Scientist: The target is bacterial sortase, with this sequence: MILYHGSNVEVRRPKLLKKQRQLDFGAGFYTTSDLNQAVRWAKRTSWRLGEPNSVVSVYELRDDQILDLRTLRFKIPDQGWLRFIVANRKGLPILDSWDLIIGPVANDLTASVIDLFLDGMYDEDEAIRRLLPQKLKDQITFKTNTAIQLLEWKEAILCE

The starting minibinder is: NKEREKRLKELLKQIYEALQKIHKKDHDIFLKLYSTYIFIIETGSVEAAEEFLKIVKRTVKEMQ

Predicted complex (target, then binder):
């Protein structure tokens, strides 16, 4: 499969970041199968850092190589996905032995539902009812060096 | 309160080890149980963790 990573720089040799971040799937190297999503990530990163360039790095990941990885996969934005995202955003001490985490990425359409859930305006069932109809793009997060080493560099795309 | 935290940490480790065995056999069953594991971490209930450990251990045995 073809995977994309958006940044302010080309990432020919991806590496795990040492700093802990409160991200939806925890610390790791974040990719998507959707080029437009990666372009948005690249532009947001460049804007946040005050950097002039927005770059999408392109990789190939062979599906047969994933079979040996410990993979956590969320198919839909259900209860398990919501609890996992919220726990990671709160920095809860989830034991994490995954090589790869795959699942829906929150977007502008779902962000308000998640915020209202966190504020206590929605219970879990109401939040899930509003999330399930959404057609969200996949986020693929590489959690270990073993998983990252399976990414084959293809090219970089400079976003204008 | 430190004794409760230590006990909870030990229980959560045992729960996660059992969940790893379930994950190898059936991902859908694992996801349902993993959701409860996350909820126990959030609530910090030792009593809930003790009961859930029994459930996940029984599930591992039944899948053999």
């Amino acid at each position: 499969m073809i995977l994309y990573h958006g940044s302010n720089v080309e990432v020919r040799r991806p590496k795990l970041l040492k700093k802990q971040r409160q991200l939806d799937f925890g610390a790791g190297f974040y990719t998507t199968s959707d080029l437009n999503q990666a372009v948005r990530w690249a532009k947001r990163t460049s804007w946040r850092l005050g950097e002039p360039n927005s770059v999408v790095s392109v990789y190939e990941l062979r599906d047969d190589q994933i079979l040996d990885l410990r993979t956590l996969r969320f198919k839909i934005p259900d209860q398990g996905w919501l609890r996992f995202i919220v726990a990671n955003r709160k920095g809860l001490p989830i034991l994490d032995s995954w090589d790869l985490i795959i699942g829906p990425v929150a977007n502008d359409l779902t962000a308000s539902v998640i915020d209202l859930f966190l504020d206590g305006m929605y219970d879990e069932d109401e939040a899930i009812r509003r999330l399930l109809p959404q057609k969200l793009k996949d986020q693929i997060t590489f959690k270990t060096n073993t998983a990252i080493q399976l990414l084959e560099w293809k090219e970089a795309i400079l976003c204008e | 309160n430190k004794e409760r935290e230590k006990r909870l940490k030990e229980l959560l480790k045992q729960i996660y080890e059992a969940l790893q065995k379930i994950h190898k056999k059936d991902h859908d069953i694992f996801l349902k149980l993993y959701s409860t594991y996350i909820f126990i971490i959030e609530t910090g209930s030792v009593e809930a963790a003790e009961e859930f450990l029994k459930i996940v251990k029984r599930t591992v045995k039944e899948m053999q």

All structures and binding effects here are computational predictions, not experimental measurements.

Does Leu31Ala make this binder stickier to the target?

Colleague: No, it is predicted to be far less sticky. The binder's Leu31, on helix 2, rests against target Phe74, and with alanine there is no reliable bound arrangement. A lone methyl group is probably too short to cover that aromatic ring.

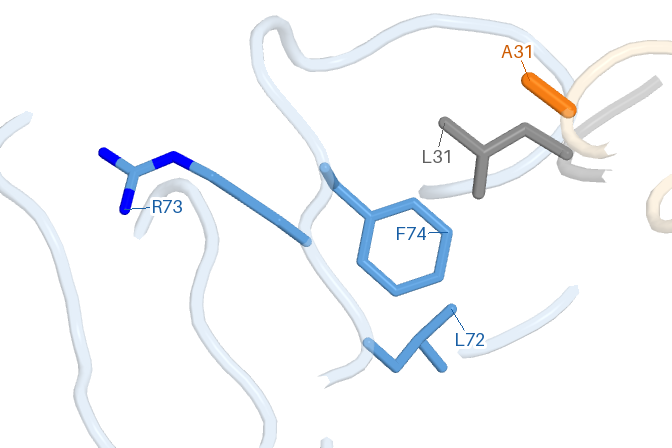
Leu31Ala is shown with the old side chain in gray, the new one in orange, and target Leu72, Arg73 and Phe74 in blue. Here and below, any dashes link polar atoms that lie close in one sampled model; the text follows the consensus of the predictions, so the two can differ.

Scientist: What is the net effect on binding if the starting design gets Ser35Trp instead?

Colleague: A large predicted loss. Ser35, also on binder helix 2, hydrogen-bonds to target Gln79 and Arg83. The variant cannot be placed with confidence, which suggests that a bulky indole does not fit where the small hydroxyl sits.

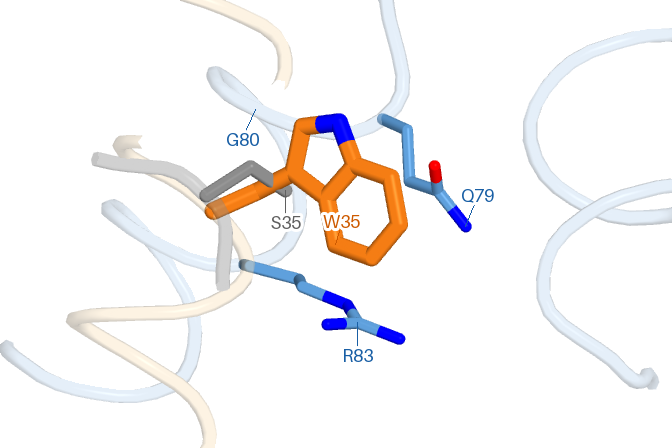
Ser35Trp is shown with target Gln79, Gly80 and Arg83.

Scientist: Is Ile38Asp worth synthesizing if my goal is tighter binding?

Colleague: No, it is expected to bind far worse. The binder's Ile38 lies against target Arg83 and Phe84, and no convincing complex emerges with aspartate. An acid might seem a good partner for arginine, but it likely sacrifices nonpolar contact and buries a charge beside the phenylalanine.

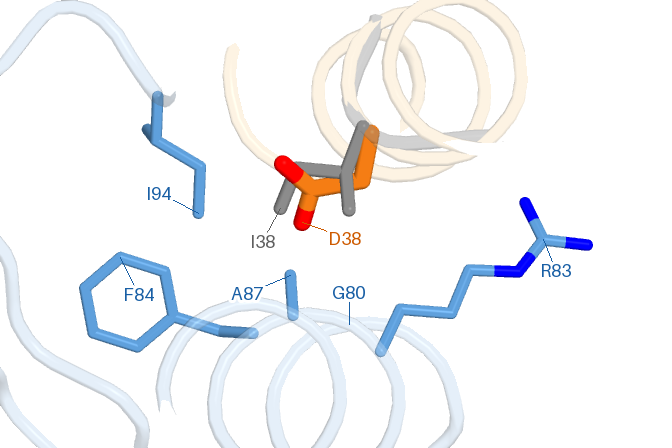
Ile38Asp is laid onto the earlier design's pose, with target Arg83, Phe84, Ala87 and Ile94.

Scientist: Does Gln20Leu improve binding?

Colleague: Yes, in the predictions. Gln20, on binder helix 1, hydrogen-bonds to target Ser97. Leucine gives up that bond and settles against target Arg70 and Trp98. Covering their nonpolar surfaces may be worth more than a hydrogen bond that water can replace. This becomes the best design so far, and Leu20 carries forward.

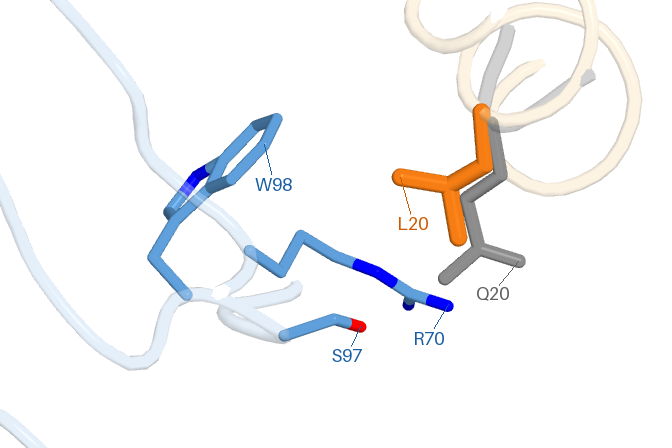
Gln20Leu is shown with target Arg70, Ser97 and Trp98.

Scientist: Would adding Ser35Glu be a step backward?

Colleague: Yes, modelled binding worsens sharply. Glutamate could in principle pair with target Arg83, yet replacing the serine that bonds to it and to target Gln79 leaves no dependable complex. Since tryptophan also fares badly, I infer that this site has little room.

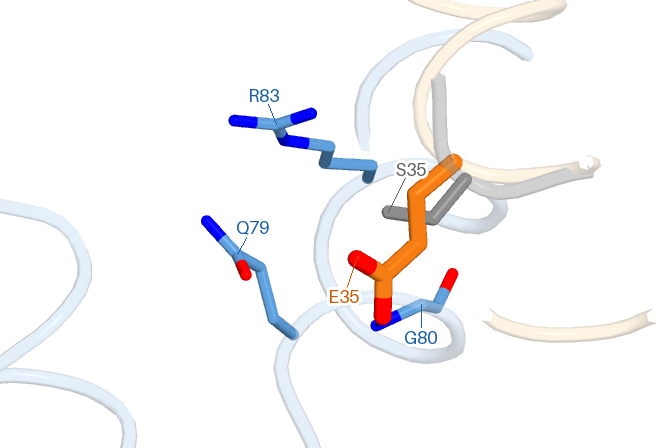
Ser35Glu is shown with target Gln79, Gly80 and Arg83.

Scientist: Is a design combining Leu12Glu and Ser35Glu likely to gain or lose affinity?

Colleague: It is predicted to lose a great deal. Leu12, on binder helix 1, only grazes target Leu95, and the new contacts are too uncertain to describe. Ser35Glu is already very damaging alone, so we learn only that Leu12Glu does not rescue it.

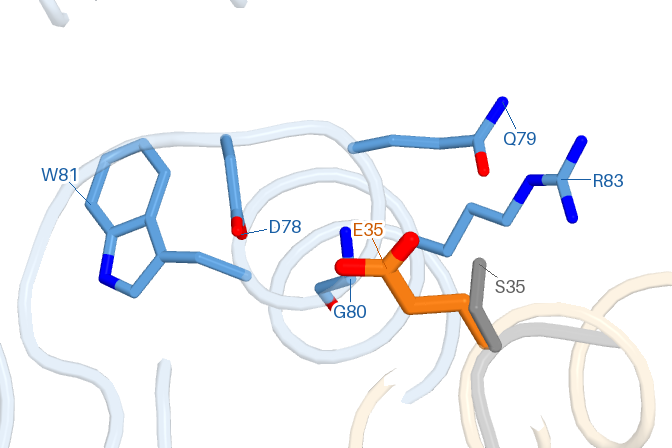
Ser35Glu is laid onto the earlier design's pose, with target Asp78, Gln79, Trp81 and Arg83.

Scientist: Do Tyr34Trp and Phe39Trp together make the binder stickier?

Colleague: No, far less sticky, by the predictions. On binder helix 2, Tyr34 nestles against target Leu72 and Phe84, while Phe39 leans on target Arg83. With two tryptophans, the binder finds no clear seat. The larger rings may crowd the interface, though either could be responsible.

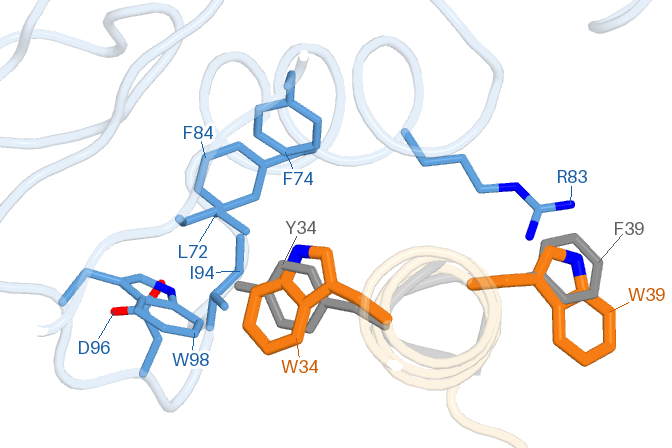
Tyr34Trp and Phe39Trp are shown with target Leu72, Arg83, Phe84 and Trp98.

Scientist: What is the net effect of Leu31Phe with Ser35Tyr?

Colleague: A large loss in computed binding. The leucine meeting target Phe74 and the serine bonding to target Gln79 and Arg83 both become aromatic, and no trustworthy arrangement results. That fits a need for a small residue at binder position 35, but leaves the phenylalanine's own effect unknown.

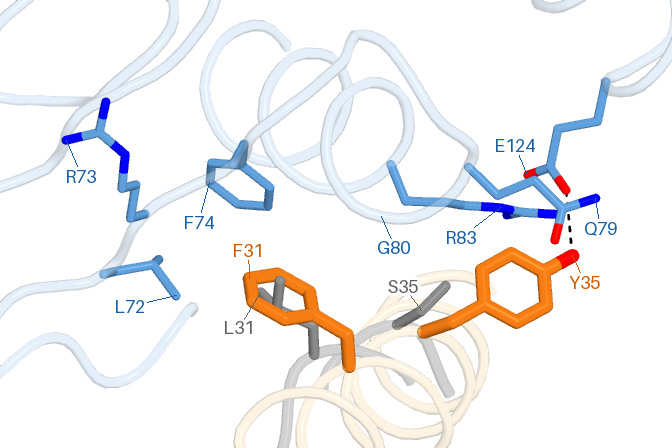
Ser35Tyr and Leu31Phe are shown with target Phe74, Gln79 and Arg83.

Scientist: Is a design with Phe30Met, Tyr34Leu and Ile41Met worth making for tighter binding?

Colleague: No, it is expected to bind much worse. The binder's Phe30 contacts target Leu72 and Trp98, its Tyr34 target Leu72 and Phe84, and its Ile41 target Leu92 and Pro93. The replacements are all hydrophobic, yet the binder's placement becomes uncertain. Shape probably matters here as well as oiliness.

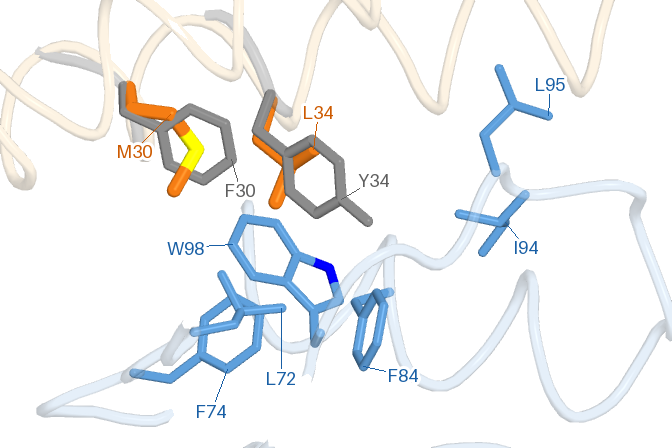
Tyr34Leu and Phe30Met are laid onto the earlier design's pose, with target Leu72, Phe84 and Trp98.

Scientist: Do Leu12Gly, Phe30Asp and Ile41Val improve binding?

Colleague: No, they make predicted binding far worse, with no well-defined complex. Aspartate puts a charge where a ring covers target Leu72 and Trp98, glycine may loosen binder helix 1, and valine shortens the reach toward target Leu92 and Pro93. I suspect the aspartate most, but the effects are not separated.

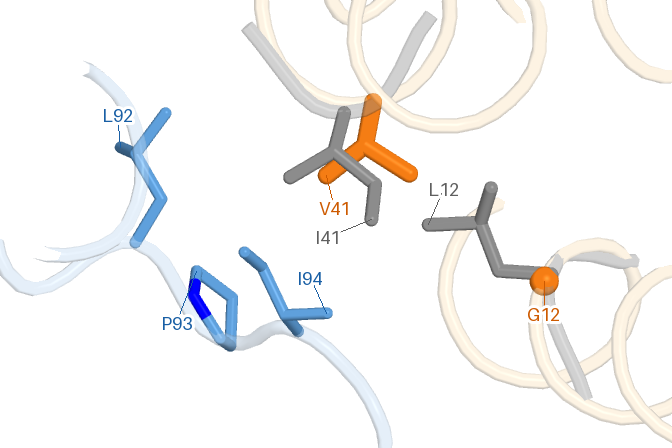
Ile41Val and Leu12Gly are laid onto the earlier design's pose, with target Leu92, Pro93 and Ile94.

Scientist: Would His23Tyr with Glu42Val be a step backward?

Colleague: Yes, modelled binding worsens. On binder helix 1, Tyr23 keeps histidine's bond to the backbone of target Thr71 and its contact with target Trp98, and also reaches target Arg70. On binder helix 2, Val42 still meets target Leu92 and adds target Ala87, but forfeits the salt bridge to target Lys90.

Elsewhere, binder Asp28 gains a salt bridge with target Lys75. However, the binder's His27 and Ile41 stop resting on target Arg73 and Pro93, respectively, and its Tyr37 loses a bond to the backbone of target Leu95. These scattered losses may outweigh the gains.

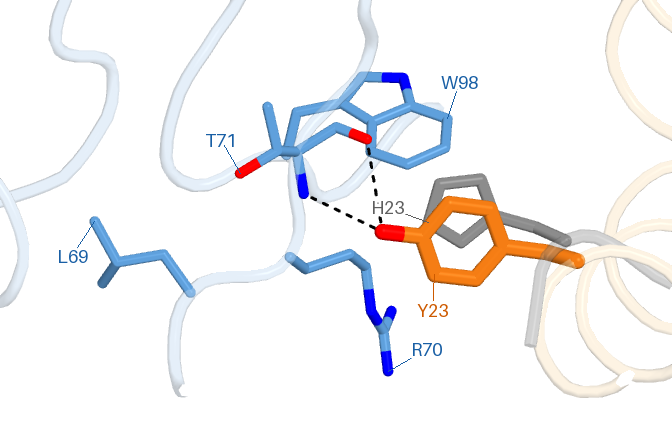
His23Tyr is shown with target Arg70, Thr71 and Trp98.

Scientist: Should Lys24Arg with Tyr37Ile gain or lose affinity?

Colleague: The prediction is a heavy loss, without a credible bound structure. Arginine at binder position 24 keeps a positive charge beside target Arg70, while isoleucine lacks the hydroxyl that lets tyrosine bond to the backbone of target Leu95. Plausibly, an anchor goes while a repulsion stays.

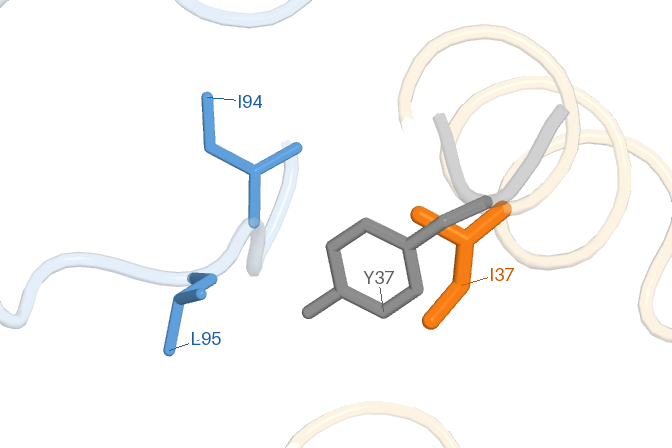
Tyr37Ile is shown with target Ile94 and Leu95.

Scientist: Does Lys13Arg make the binder stickier?

Colleague: No, it is computed to be about equally sticky. Either side chain at this helix 1 position merely brushes target Leu95, and the charge is unchanged. The best design so far still carries only Gln20Leu.

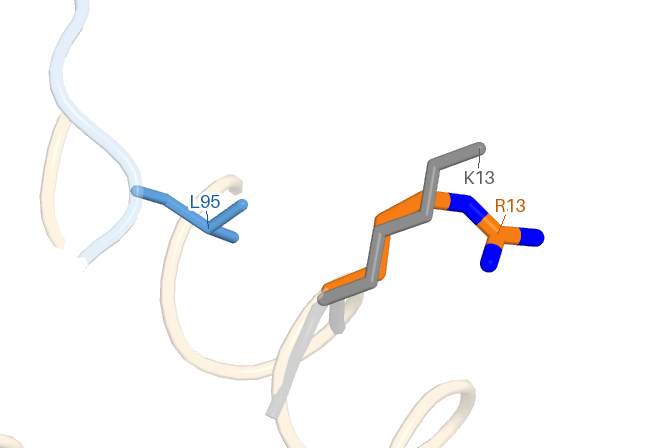
Lys13Arg is shown with target Leu95.

Scientist: What is the net effect of Tyr16Gln, Lys24Glu and Glu42Gln?

Colleague: A large net gain in predicted binding. On binder helix 1, Glu24 forms a salt bridge with target Arg70, where lysine sets two positive charges side by side. Binder Gln16 stays against target Leu95, but loses tyrosine's contact with target Ser97 and its bonds to the backbone of both residues. Binder Gln42 keeps touching target Leu92, without the salt bridge to target Lys90.

Meanwhile, the binder's Leu20 trades target Trp98 for Leu95, and its Tyr34 now rests on that leucine and bonds to its backbone. Turning repulsion into attraction is an appealing explanation, but no mutation can be credited alone. All three carry forward in the best design so far.

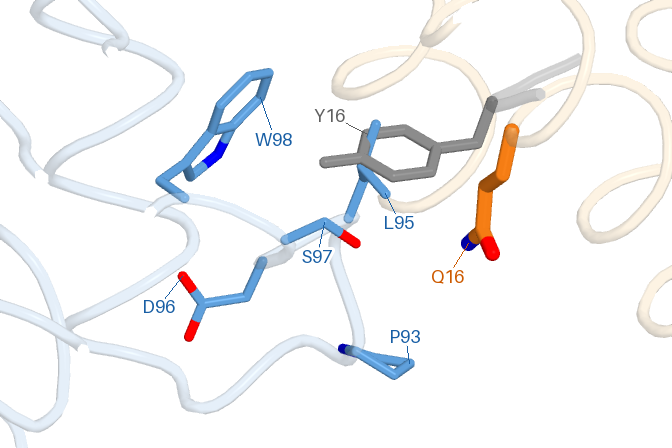
Tyr16Gln is shown with target Leu95, Asp96, Ser97 and Trp98.

Scientist: Is it worth synthesizing that design with Leu20Gln, Tyr37Met and Ile41Met added?

Colleague: No, it is expected to bind far worse. Binder Gln20 hydrogen-bonds to target Arg70, replacing leucine's nonpolar contacts with target Arg70 and Leu95. Binder Met37 has no lasting contact, whereas tyrosine lies along target Ile94 and Leu95 and bonds to the latter's backbone. Binder Met41 retains target Leu92 and Ile94 but loses Pro93.

Among other shifts, contacts appear with target Asp96, while the binder loses its Glu24 salt bridge and its Tyr34 bond to target Leu95. Undoing the helpful Gln20Leu and loosening the hold on this target loop may both contribute.

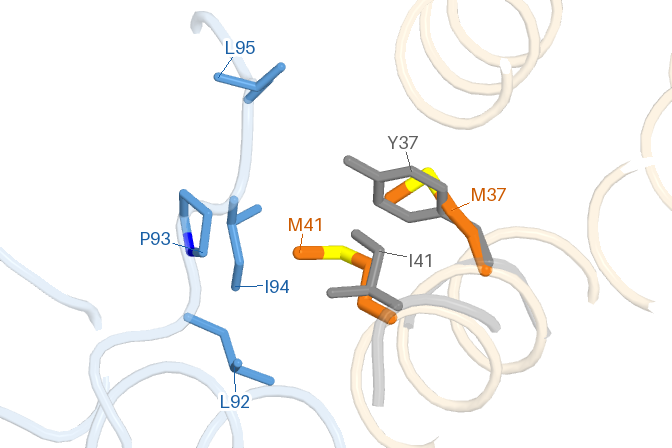
Ile41Met and Tyr37Met are shown with target Leu92, Pro93, Ile94 and Leu95.

Scientist: Do Glu24Arg, His27Phe and Leu31Phe improve binding?

Colleague: No, computed binding is much worse, and the binder has no settled position. Arginine restores a positive charge near target Arg70. Phenylalanine at binder position 27 cannot make histidine's bond to the backbone of target Arg73, and at 31 it may crowd target Phe74. Any of these could hurt.

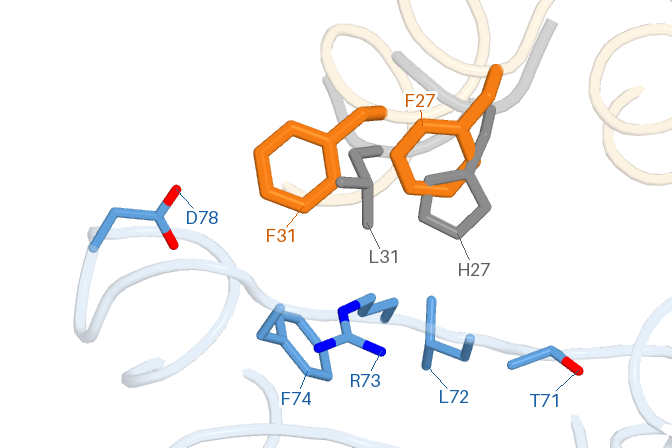
Leu31Phe and His27Phe are shown with target Leu72, Arg73 and Phe74.

Scientist: Would Ile41Val with Lys57Glu be a step backward?

Colleague: No, it is a predicted step forward, and both mutations stay. Binder Val41 touches only target Ile94, where isoleucine also reaches target Leu92 and Pro93. Position 57, on binder helix 3, makes no persistent target contact as either lysine or glutamate. The contacts do not explain this gain.

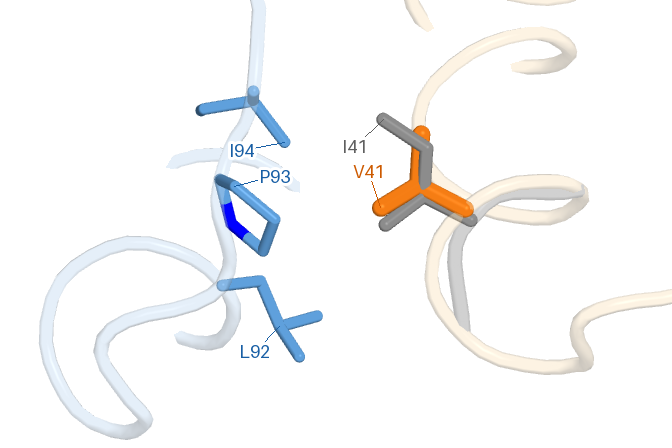
Ile41Val is shown with target Leu92, Pro93 and Ile94.

Scientist: Which design is best overall?

Colleague: That last one, carrying Tyr16Gln, Gln20Leu, Lys24Glu, Ile41Val, Glu42Gln and Lys57Glu. It is predicted to bind far better than the starting design, with a confidently modelled interface. Its sequence is: NKEREKRLKELLKQIQEALLKIHEKDHDIFLKLYSTYIFIVQTGSVEAAEEFLKIVERTVKEMQ

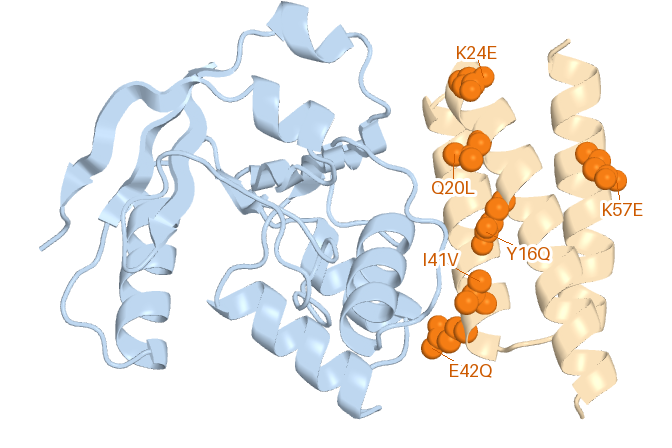
The whole final complex is shown with the target in pale blue, the binder in pale orange, and side chains that differ from the start as orange spheres.

Scientist: So what does this target want from a binder?

Colleague: The predictions favor a closely fitted hydrophobic face on binder helix 2. The clearest cases are its Leu31 against target Phe74 and its Ile38 against target Arg83, Phe84 and Ile94. Between them, they favor a small polar residue, Ser35, bonding to target Gln79 and Arg83.

The binder's aromatic Phe30, Tyr34, Tyr37 and Phe39 complete that face, with both tyrosines bonding to the backbone of target Leu95. Its His23 and His27 bond to the target backbone at Thr71 and Arg73. Support for these six comes only from combined mutations.

On binder helix 1, the predictions favor nonpolar leucine at 20 and, less certainly, an acid at 24, both facing target Arg70. Binder positions 16, 41 and 42 seem more forgiving, since they shed contacts in designs that improve.

The things to avoid in the binder are trimming position 31 to alanine, putting an acid at 38, enlarging 35 and, probably, reshaping the aromatic residues or placing a positive charge at 24.